Editing an antibody against a DUF4189 domain

A tryptophan on a helix, with another aromatic side chain and acidic residues nearby, is the landmark of this site on a DUF4189 domain-containing protein from Pseudomonadota. The binder is an antibody Fv. All structures and changes in binding described here are predicted, and none has been measured.

Target sequence: MIKKSFVFTALVFATCLVPPPATAEEETGLAAIHDQRREGNRICMSSHFHYGSSSGHKTRKEAEIAAIRDWAGFTAWEYGLPWGSYRLAASKSMNCSQSGATWGCQVEARPCKPITRKKG

Starting design: VH: EVQLVESGGSVVQPGRALRLSCAASGITFSIYSFYWVRQAPGKGLEWLGYIMGSGNRKYYADSVKGRFTISRDNSKNTLYLQMNSLRIEDTAVYYCAKFDFFFLLDDDDTDVWGQGTTVTVSS VL: QSVLTQPRSVSGSPGQSVTISCTGTSSDVGGYSSISWYQQHPGKAPKFMIYDNSKRLSGVPDRFSGSKSGNTASLIISGLQAEDEADYYCSSWKSGKPDVFGGGTQLTVL

The predicted pose of the binder on its target:
């Protein structure tokens, strides 16, 4: 599958000369190197996908859950826990197949995090 | 109803190997991730490593990377910790735990820990 | 020595509120780091209480709350009860790094 990796002018590798505002702590994390946009009640990666996989499971359902947890774990490791919710993820796609008596799945999705509101 | 029971802890000399087991019951073992955590006598907690449901992703603390291996046998509902090249500082109570690493999945599961198994490394 | 600094002990009387602090660098506590809290009674396995700075696990009483401001995370226990006497550990999770634990705080209920 061909990715559209150049859609927007989001090639913002950090310029060392931009003075950050006092709220810059989130902007220095690995998530901040990707373009993000608001999608409903979420902030999502605009075009960046993460992937998860599973294999060797007795049922298709178990393989699906394992692939989702693999996606979520990798995403949380890379971007932090708020990003690791598959329920909030966007552009979800899952493909499963059987190899002999066991199942495996592959999942892809754009990570999203909930919008944090200071006003409650 | 979910239970984890560690076993295999013993007294061993430095340089030896030891394999710990963690038997799970009351759970669909193959979909959950599991952790190993240890606690040296009179000390705090130390995270050792994590293994995902299929076993395809494993993560280790720097203190044990290269010496310890986490594995699982989903057909036996058992988690393993293979400890090689043991050192005196590996002396601890070793716990296995079921954590929902991804609390953001709207799953209300609580953590489950085993009772711990004691490893003593001494000359 | 722990990367995360906790007071060695705190105490309070039943019904009072106590705060247990967890201080580190902006990398370990600030920013996008996620702070968790564990409770451990003597001779028992730890119990996971708070994750992602402020979210309680199922079954944790709402008198336990967590917060983070700057490079300090706090566990606040209101309405202190005798069974709250335990050791408490903070831990830090951030992207691409293994978890680290604080040295622990012994809470005494007077």
């Amino acid at each position: 599958m061909i990715k559209k990796s150049f859609v927007f002018t989001a090639l913002v590798f950090a310029t060392c000369l931009v003075p950050p505002p006092a709220t810059a702590e989130e902007e220095t994390g690995l998530a901040a190197i990707h373009d993000q946009r608001r999608e409903g009640n979420r902030i999502c990666m605009s075009s960046h996908f993460h992937y998860g996989s599973s294999s060797g499971h007795k049922t298709r359902k178990e393989a699906e859950i394992a692939a989702i947890r693999d996606w979520a774990g990798f995403t949380a490791w890379e971007y932090g826990l708020p990003w690791g919710s598959y329920r909030l993820a966007a552009s979800k796609s899952m493909n499963c197949s059987q190899s002999g008596a066991t199942w495996g799945c592959q999942v892809e999705a754009r990570p999203c995090k909930p919008i944090t509101r200071k006003k409650g | 109803e979910v239970q984890l029971v560690e076993s295999g802890g013993s007294v061993v000399q430095p340089g030896r190997a030891l394999r710990l087991s963690c038997a799970a019951s009351g759970i669909t073992f193959s979909i959950y991730s599991f952790y190993w955590v240890r606690q040296a006598p009179g000390k705090g907690l130390e995270w050792l490593g994590y293994i995902m449901g299929s076993g395809n992703r494993k993560y280790y603390a720097d203190s044990v990377k290269g010496r310890f291996t986490i594995s699982r046998d989903n057909s036996k509902n058992t988690l393993y910790l293979q400890m090689n090249s043991l050192r005196i500082e590996d002396t601890a109570v070793y716990y296995c735990a079921k954590f929902d690493f991804f609390f953001l999945l709207d799953d209300d599961d609580t953590d489950v820990w085993g009772q711990g198994t004691t490893v003593t490394v001494s000359s | 020595q722990s990367v995360l600094t906790q007071p060695r002990s705190v105490s309070g009387s039943p019904g009072q509120s106590v705060t247990i602090s967890c201080t580190g660098t902006s990398s370990d506590v600030g920013g996008y780091s996620s702070i968790s809290w564990y409770q451990q009674h003597p001779g028992k396995a730890p119990k996971f209480m708070i994750y992602d700075n402020s979210k309680r696990l199922s079954g944790v009483p709402d008198r336990f709350s967590g917060s983070k401001s700057g490079n300090t995370a706090s566990l606040i226990i209101s309405g202190l009860q005798a069974e709250d006497e335990a050791d408490y550990y903070c831990s830090s999770w951030k992207s691409g790094k293994p978890d680290v634990f604080g040295g622990g705080t012994q809470l005494t209920v007077l």

Binder residues carry HC (heavy chain) or LC (light chain), and residues without a prefix belong to the target. Numbering runs sequentially along each chain rather than following an antibody scheme.

In the starting model, HC Trp47, HC Tyr59 and LC Trp93 gather around the landmark, Trp77. Heavy-chain loops follow the helix from Ile65 to Ala76 and reach Arg87. Each mutant is made from the best design so far and compared with it.

Mutant 1. Carrying HC p.Ile31Thr/p.Gly53Asp/p.Leu104Ile, the binder is predicted to bind less readily. Beforehand, HC Ile31 in CDR-H1 rests against Ile65 and hydrogen-bonds through its backbone to Arg69, HC Leu104 in CDR-H3 meets Leu81 and Ser85, and HC Gly53 in CDR-H2 has no lasting contact. The mutant cannot be placed reliably on the target, so no single edit can be blamed. The starting design stays.

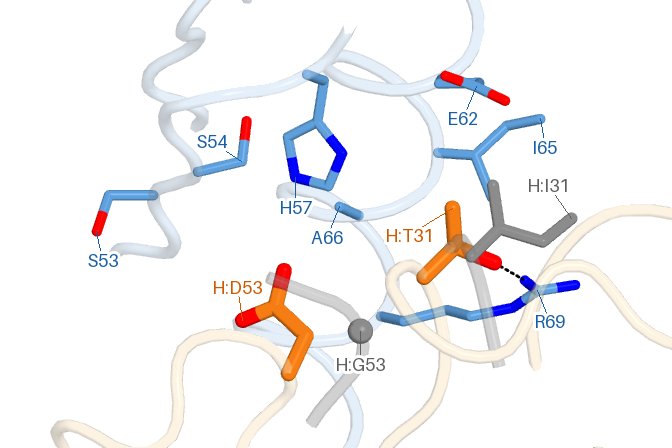
HC p.Ile31Thr/p.Gly53Asp near Glu62, Ile65, Ala66 and Arg69, with old side chains gray, new ones orange and target residues blue. Only one of the repeated predictions is pictured each time, with dashes for its possible hydrogen bonds; a bond that most other predictions lack is treated as absent in the text.

Mutant 2. HC p.Gly53Thr probably leaves the binder binding far more tightly, the model says. Where glycine offers no side chain, threonine lies against Ala66 and hydrogen-bonds to its backbone. A small side chain with both a methyl and a hydroxyl seems well suited to this helix surface. The gain comes despite losing the HC Leu104 contact with Ser85 and the HC Asp106 salt bridge with Arg87. This becomes the best design so far.

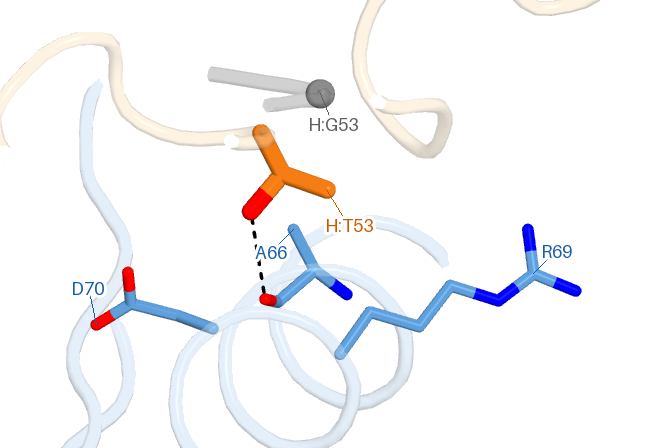
HC p.Gly53Thr beside Ala66, Arg69 and Asp70.

Mutant 3. Following HC p.Ile31Val, the binder is expected to bind less tightly. Valine, like isoleucine, touches Glu62 and Ile65 and keeps the backbone hydrogen bond to Arg69, so the contacts do not explain the loss. Being a carbon shorter, it may cover that surface less fully. The edit is dropped.

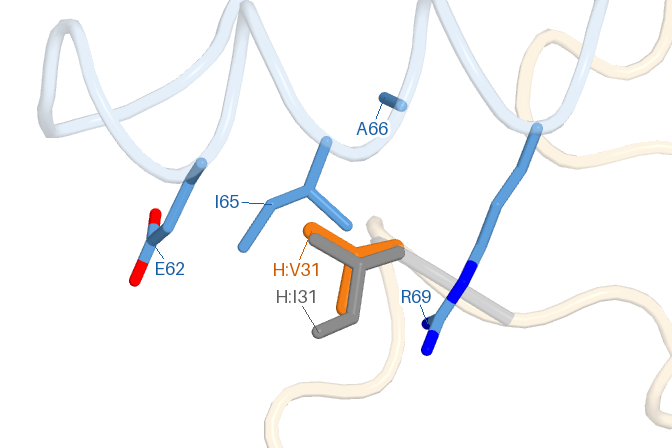
HC p.Ile31Val with Glu62, Ile65 and Arg69.

Mutant 4. According to the prediction, HC p.Ile31Val/p.Lys58Thr with LC p.Trp93Phe makes the binder about as good as before at holding the target. HC Val31 again keeps its partners, and HC position 58 in CDR-H2 stays clear of the target. In CDR-L3, LC Phe93 retains Trp77 and Leu81 and adds Ala76. The other edits may offset the valine, but their shares cannot be separated. None is kept.

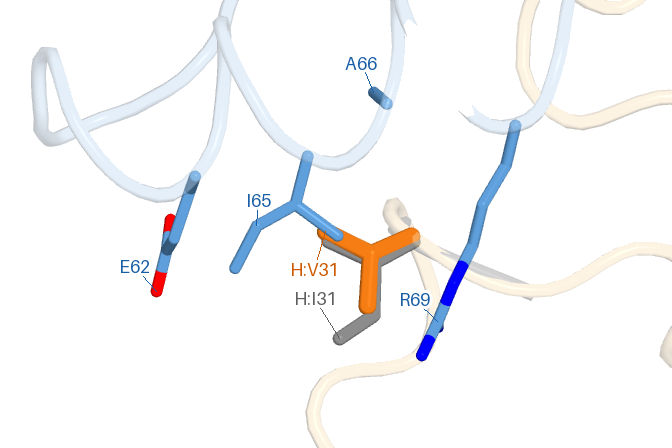
HC p.Ile31Val with Glu62, Ile65, Ala66 and Arg69.

Mutant 5. Once HC p.Phe101Glu is introduced, the predicted interaction weakens greatly. The CDR-H3 phenylalanine covers Gly73, Ala76 and Leu81, whereas glutamate only grazes Arg69. That nonpolar patch offers a carboxylate nothing to pair with, which likely explains the loss. A new hydrogen bond from LC Ser95 to the Trp77 backbone does not make up for it, and phenylalanine stays.

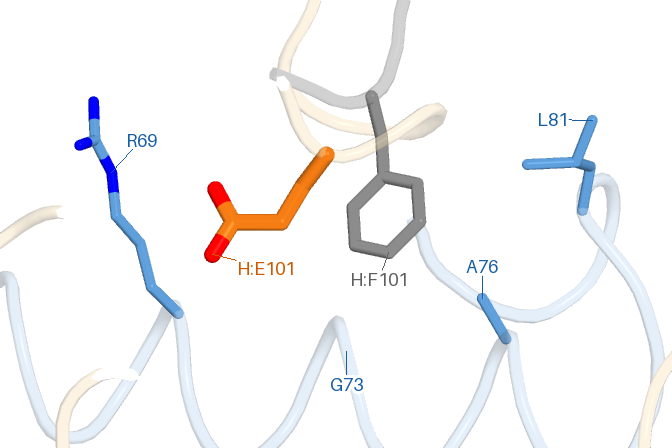
HC p.Phe101Glu among Arg69, Gly73, Ala76 and Leu81.

Mutant 6. With HC p.Phe103Tyr/p.Asp107Tyr and LC p.Ser95Ala, the binder is predicted to bind more readily. In CDR-H3, the ring at HC position 103 trades Ala72 for Arg69, a plausible partner for tyrosine, while HC position 107 remains without a steady contact. LC Ala95 in CDR-L3 touches Tyr79 as serine does. Elsewhere, HC Phe102 gains Gly73 and Ala76, and LC Asp52 reaches Leu81. The credit belongs to the set, which becomes the best design so far.

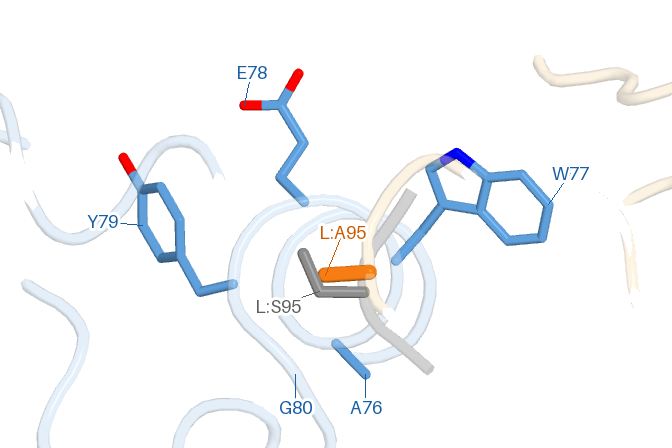
LC p.Ser95Ala beside Trp77, Glu78 and Tyr79.

Mutant 7. On this updated background, HC p.Ile31Val probably leaves the binder binding less tightly in the model. Its own contacts with Glu62, Ile65 and Arg69 persist. Nearby, HC Thr53 picks up Arg69, but HC Ser54 loses its hydrogen bond to Asp70, so the shorter side chain may subtly alter how the neighbouring loop sits. Isoleucine is retained.

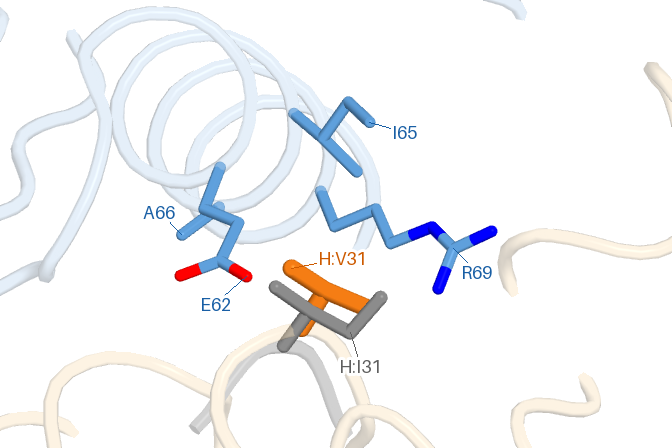
HC p.Ile31Val facing Glu62, Ile65 and Arg69.

Mutant 8. Following HC p.Met52Leu/p.Thr53Gly/p.Tyr103Phe with LC p.Ala95Ser, the binder is expected to bind far less tightly. HC position 52 shifts from Gly73 and Phe74 to Asp70, HC Gly53 gives up Ala66, and HC Ser54 loses its bond to Asp70. Contacts also appear: HC Phe103 spreads onto Ile65 and Ile68, LC Ser95 bonds to the Glu78 backbone, and HC Asp100 pairs with Arg69. Given mutant 2, removing the threonine is the likeliest cause, though it is not isolated here. All are discarded.

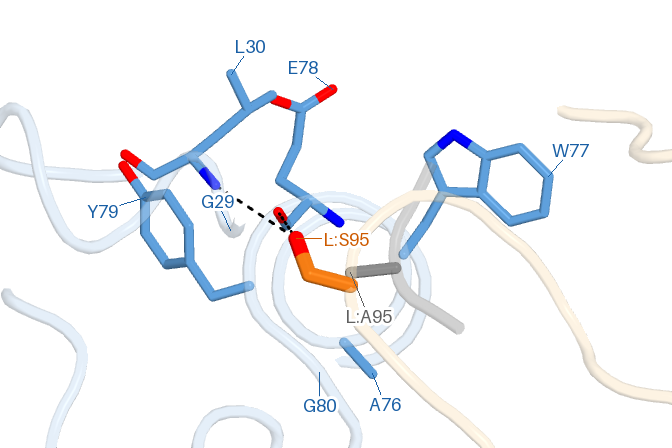
LC p.Ala95Ser near Trp77, Glu78 and Tyr79.

Mutant 9. According to the prediction, LC p.Gly31Glu makes the binder about equally good at holding the target. Neither residue at this CDR-L1 position holds a steady contact, so the added charge presumably faces solvent. HC Leu105 gains Leu81 and HC Asp106 gains Arg87, without evident benefit. The edit is not carried forward.

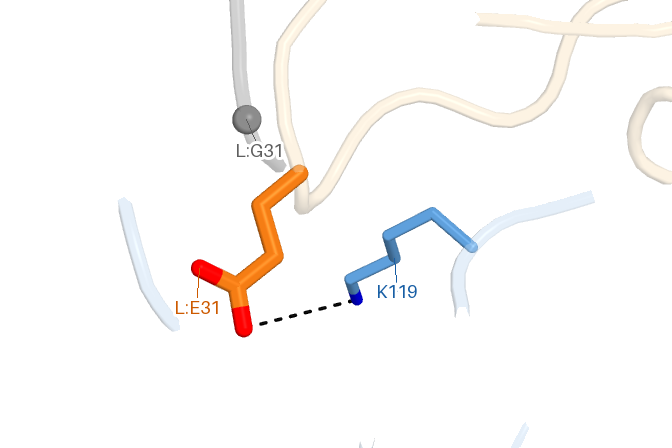
LC p.Gly31Glu with Lys119.

Mutant 10. Once LC p.Trp93Phe is introduced alone, the predicted interaction persists essentially unaltered. The smaller ring keeps Ala76, Trp77 and Gly80 but lets go of Leu81, which LC Ser34 now touches. Either aromatic residue appears able to cover this surface. The best design so far keeps its tryptophan.

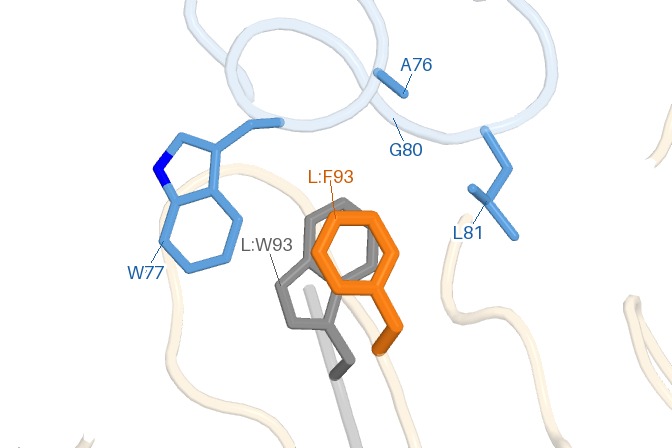
LC p.Trp93Phe against Ala76, Trp77, Gly80 and Leu81.

Mutant 11. Carrying HC p.Arg57Lys, the binder is predicted to bind less readily. Lysine at this CDR-H2 position preserves the salt bridge with Asp70 and the contact with Phe74, but loses the hydrogen bond to the Tyr51 backbone. Other contacts come and go around the interface. Charge alone seems insufficient: arginine's broad guanidinium group can serve the helix and the neighbouring strand at once. Arginine stays.

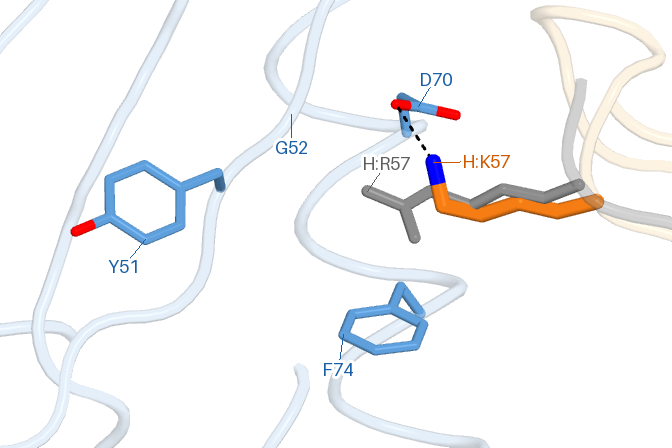
HC p.Arg57Lys with Tyr51, Asp70 and Phe74.

Mutant 12. HC p.Ile31Val/p.Thr53Asp/p.Phe101Leu/p.Tyr103Phe probably leaves the binder binding far less tightly, by the model's estimate. The original residues touch Ile65, Ala66, Leu81 and Arg69 respectively, but the mutant has no dependable modelled position. It shares HC Asp53 with mutant 1, and an acid near Asp70 could be repelled, although neither mutant tests that edit alone. Nothing is kept.

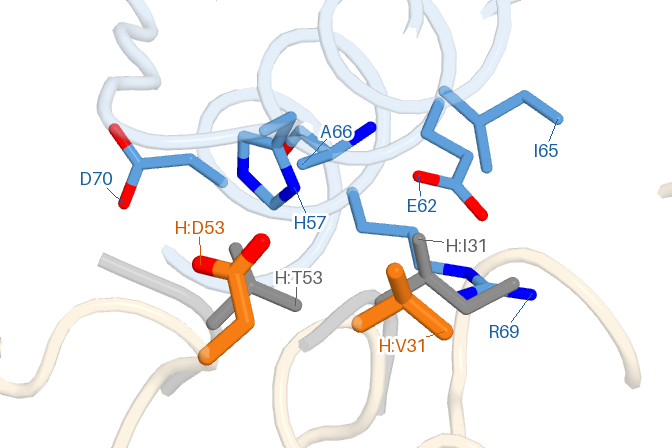
HC p.Ile31Val/p.Thr53Asp near Glu62, Ile65, Ala66 and Asp70.

Mutant 13. Following HC p.Met52Leu/p.Phe99Asp with LC p.Gly31Asp/p.Trp93Phe, the binder is expected to bind more tightly. With HC Thr53 beside it, HC Leu52 keeps methionine's contacts with Gly73 and Phe74. LC Phe93 holds Ala76 and Trp77 but releases Gly80 and Leu81, while HC Leu105 and LC Ser34 gain Leu81 and HC Trp47 gains Trp77. Neither new aspartate, in CDR-H3 or CDR-L1, steadily touches the target. The contacts single out no cause, and the whole set enters the best design so far.

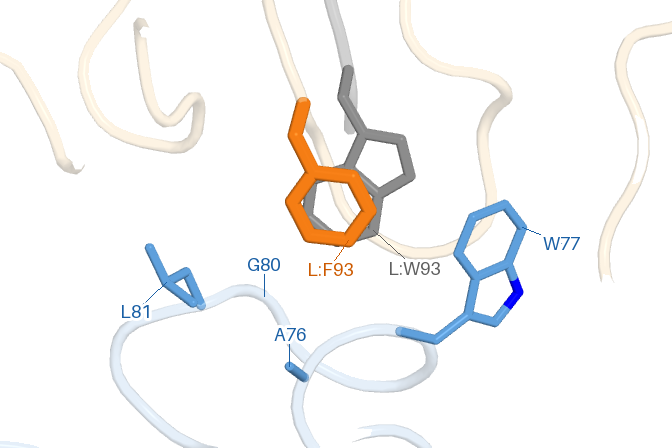
LC p.Trp93Phe with Ala76, Trp77, Gly80 and Leu81.

Mutant 14. According to the prediction, HC p.Ser54Thr/p.Arg57Trp with LC p.Asp52Ser makes the binder far worse at holding the target. Beforehand, HC Ser54 and HC Arg57 both engage Asp70, the arginine also bonds to the Tyr51 backbone, and LC Asp52 in CDR-L2 touches Leu81. No trustworthy arrangement emerges for the mutant. Tryptophan cannot form the salt bridge, making it a reasonable but unproven suspect. The edits are dropped.

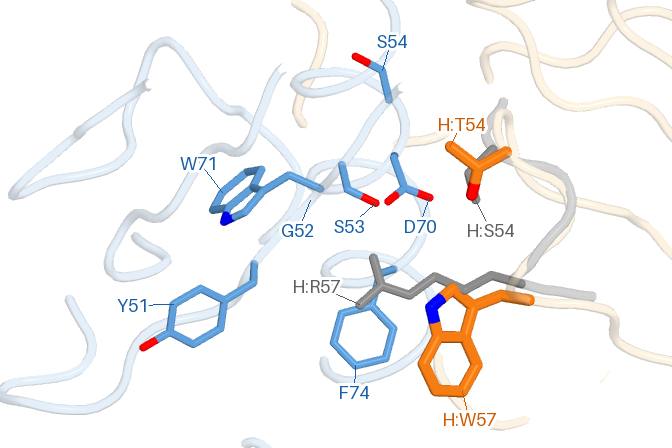
HC p.Ser54Thr/p.Arg57Trp laid onto the earlier design's pose, near Tyr51, Asp70 and Phe74.

Mutant 15. Once HC p.Leu105Phe/p.Asp106Glu/p.Tyr107Leu and LC p.Gly96Glu are introduced, the predicted interaction weakens. HC Asp106 hydrogen-bonds to Ser85 and the backbones of Tyr86 and Arg87, and forms a salt bridge with Arg87; the longer glutamate keeps none of this. HC position 105 leaves Leu81 and Ser85 for Arg69, and HC position 107 loses its faint touch on Ile68 and Arg69. LC Glu96 keeps the backbone bond to Trp77 and adds Leu30. The CDR-H3 losses likely outweigh that gain, and nothing is kept.

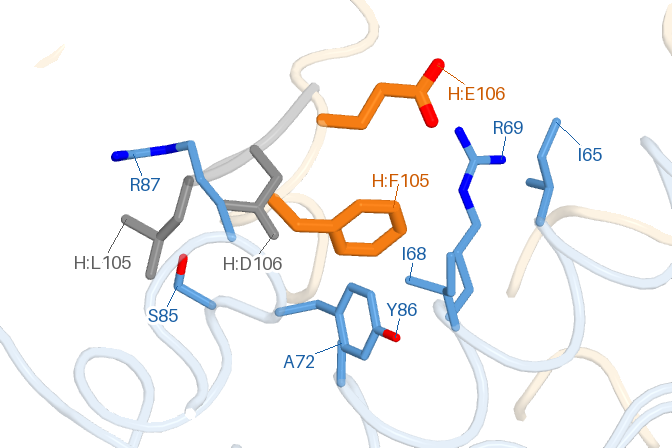
HC p.Leu105Phe/p.Asp106Glu near Arg69, Ser85, Tyr86 and Arg87.

The best design overall is mutant 13, predicted to bind far better than the start, with a confidently modelled interface. It carries HC p.Met52Leu/p.Gly53Thr/p.Phe99Asp/p.Phe103Tyr/p.Asp107Tyr and LC p.Gly31Asp/p.Trp93Phe/p.Ser95Ala.

Final design: VH: EVQLVESGGSVVQPGRALRLSCAASGITFSIYSFYWVRQAPGKGLEWLGYILTSGNRKYYADSVKGRFTISRDNSKNTLYLQMNSLRIEDTAVYYCAKDDFFYLLDYDDTDVWGQGTTVTVSS VL: QSVLTQPRSVSGSPGQSVTISCTGTSSDVGDYSSISWYQQHPGKAPKFMIYDNSKRLSGVPDRFSGSKSGNTASLIISGLQAEDEADYYCSSFKAGKPDVFGGGTQLTVL

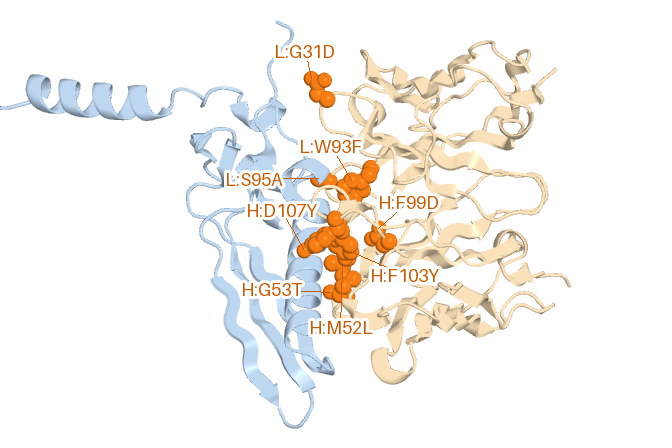
The final complex, with the target pale blue, the binder pale orange and side chains that differ from the start as orange spheres.

For this target, the predictions favor precise polar contacts around a nonpolar centre. The clearest gain is threonine at HC position 53, against Ala66. Asp70 is best served by HC Arg57, which also reaches the Tyr51 backbone, with HC Ser54 alongside. Isoleucine at HC position 31 suits Glu62 and Ile65. The surface formed by Gly73, Phe74, Ala76, Trp77 and Leu81 takes hydrophobic side chains: HC Leu52, HC Phe101, HC Phe102 and either aromatic residue tried at LC position 93. With less direct evidence, HC Tyr103 suits Arg69, and HC Leu105 and HC Asp106 suit the stretch from Leu81 to Arg87.

The predictions argue against glutamate at HC position 101, and against the seemingly conservative valine at HC position 31 and lysine at HC position 57. Aspartate at HC position 53, tryptophan at HC position 57 and glutamate at HC position 106 also deserve caution, though each appears only alongside other edits.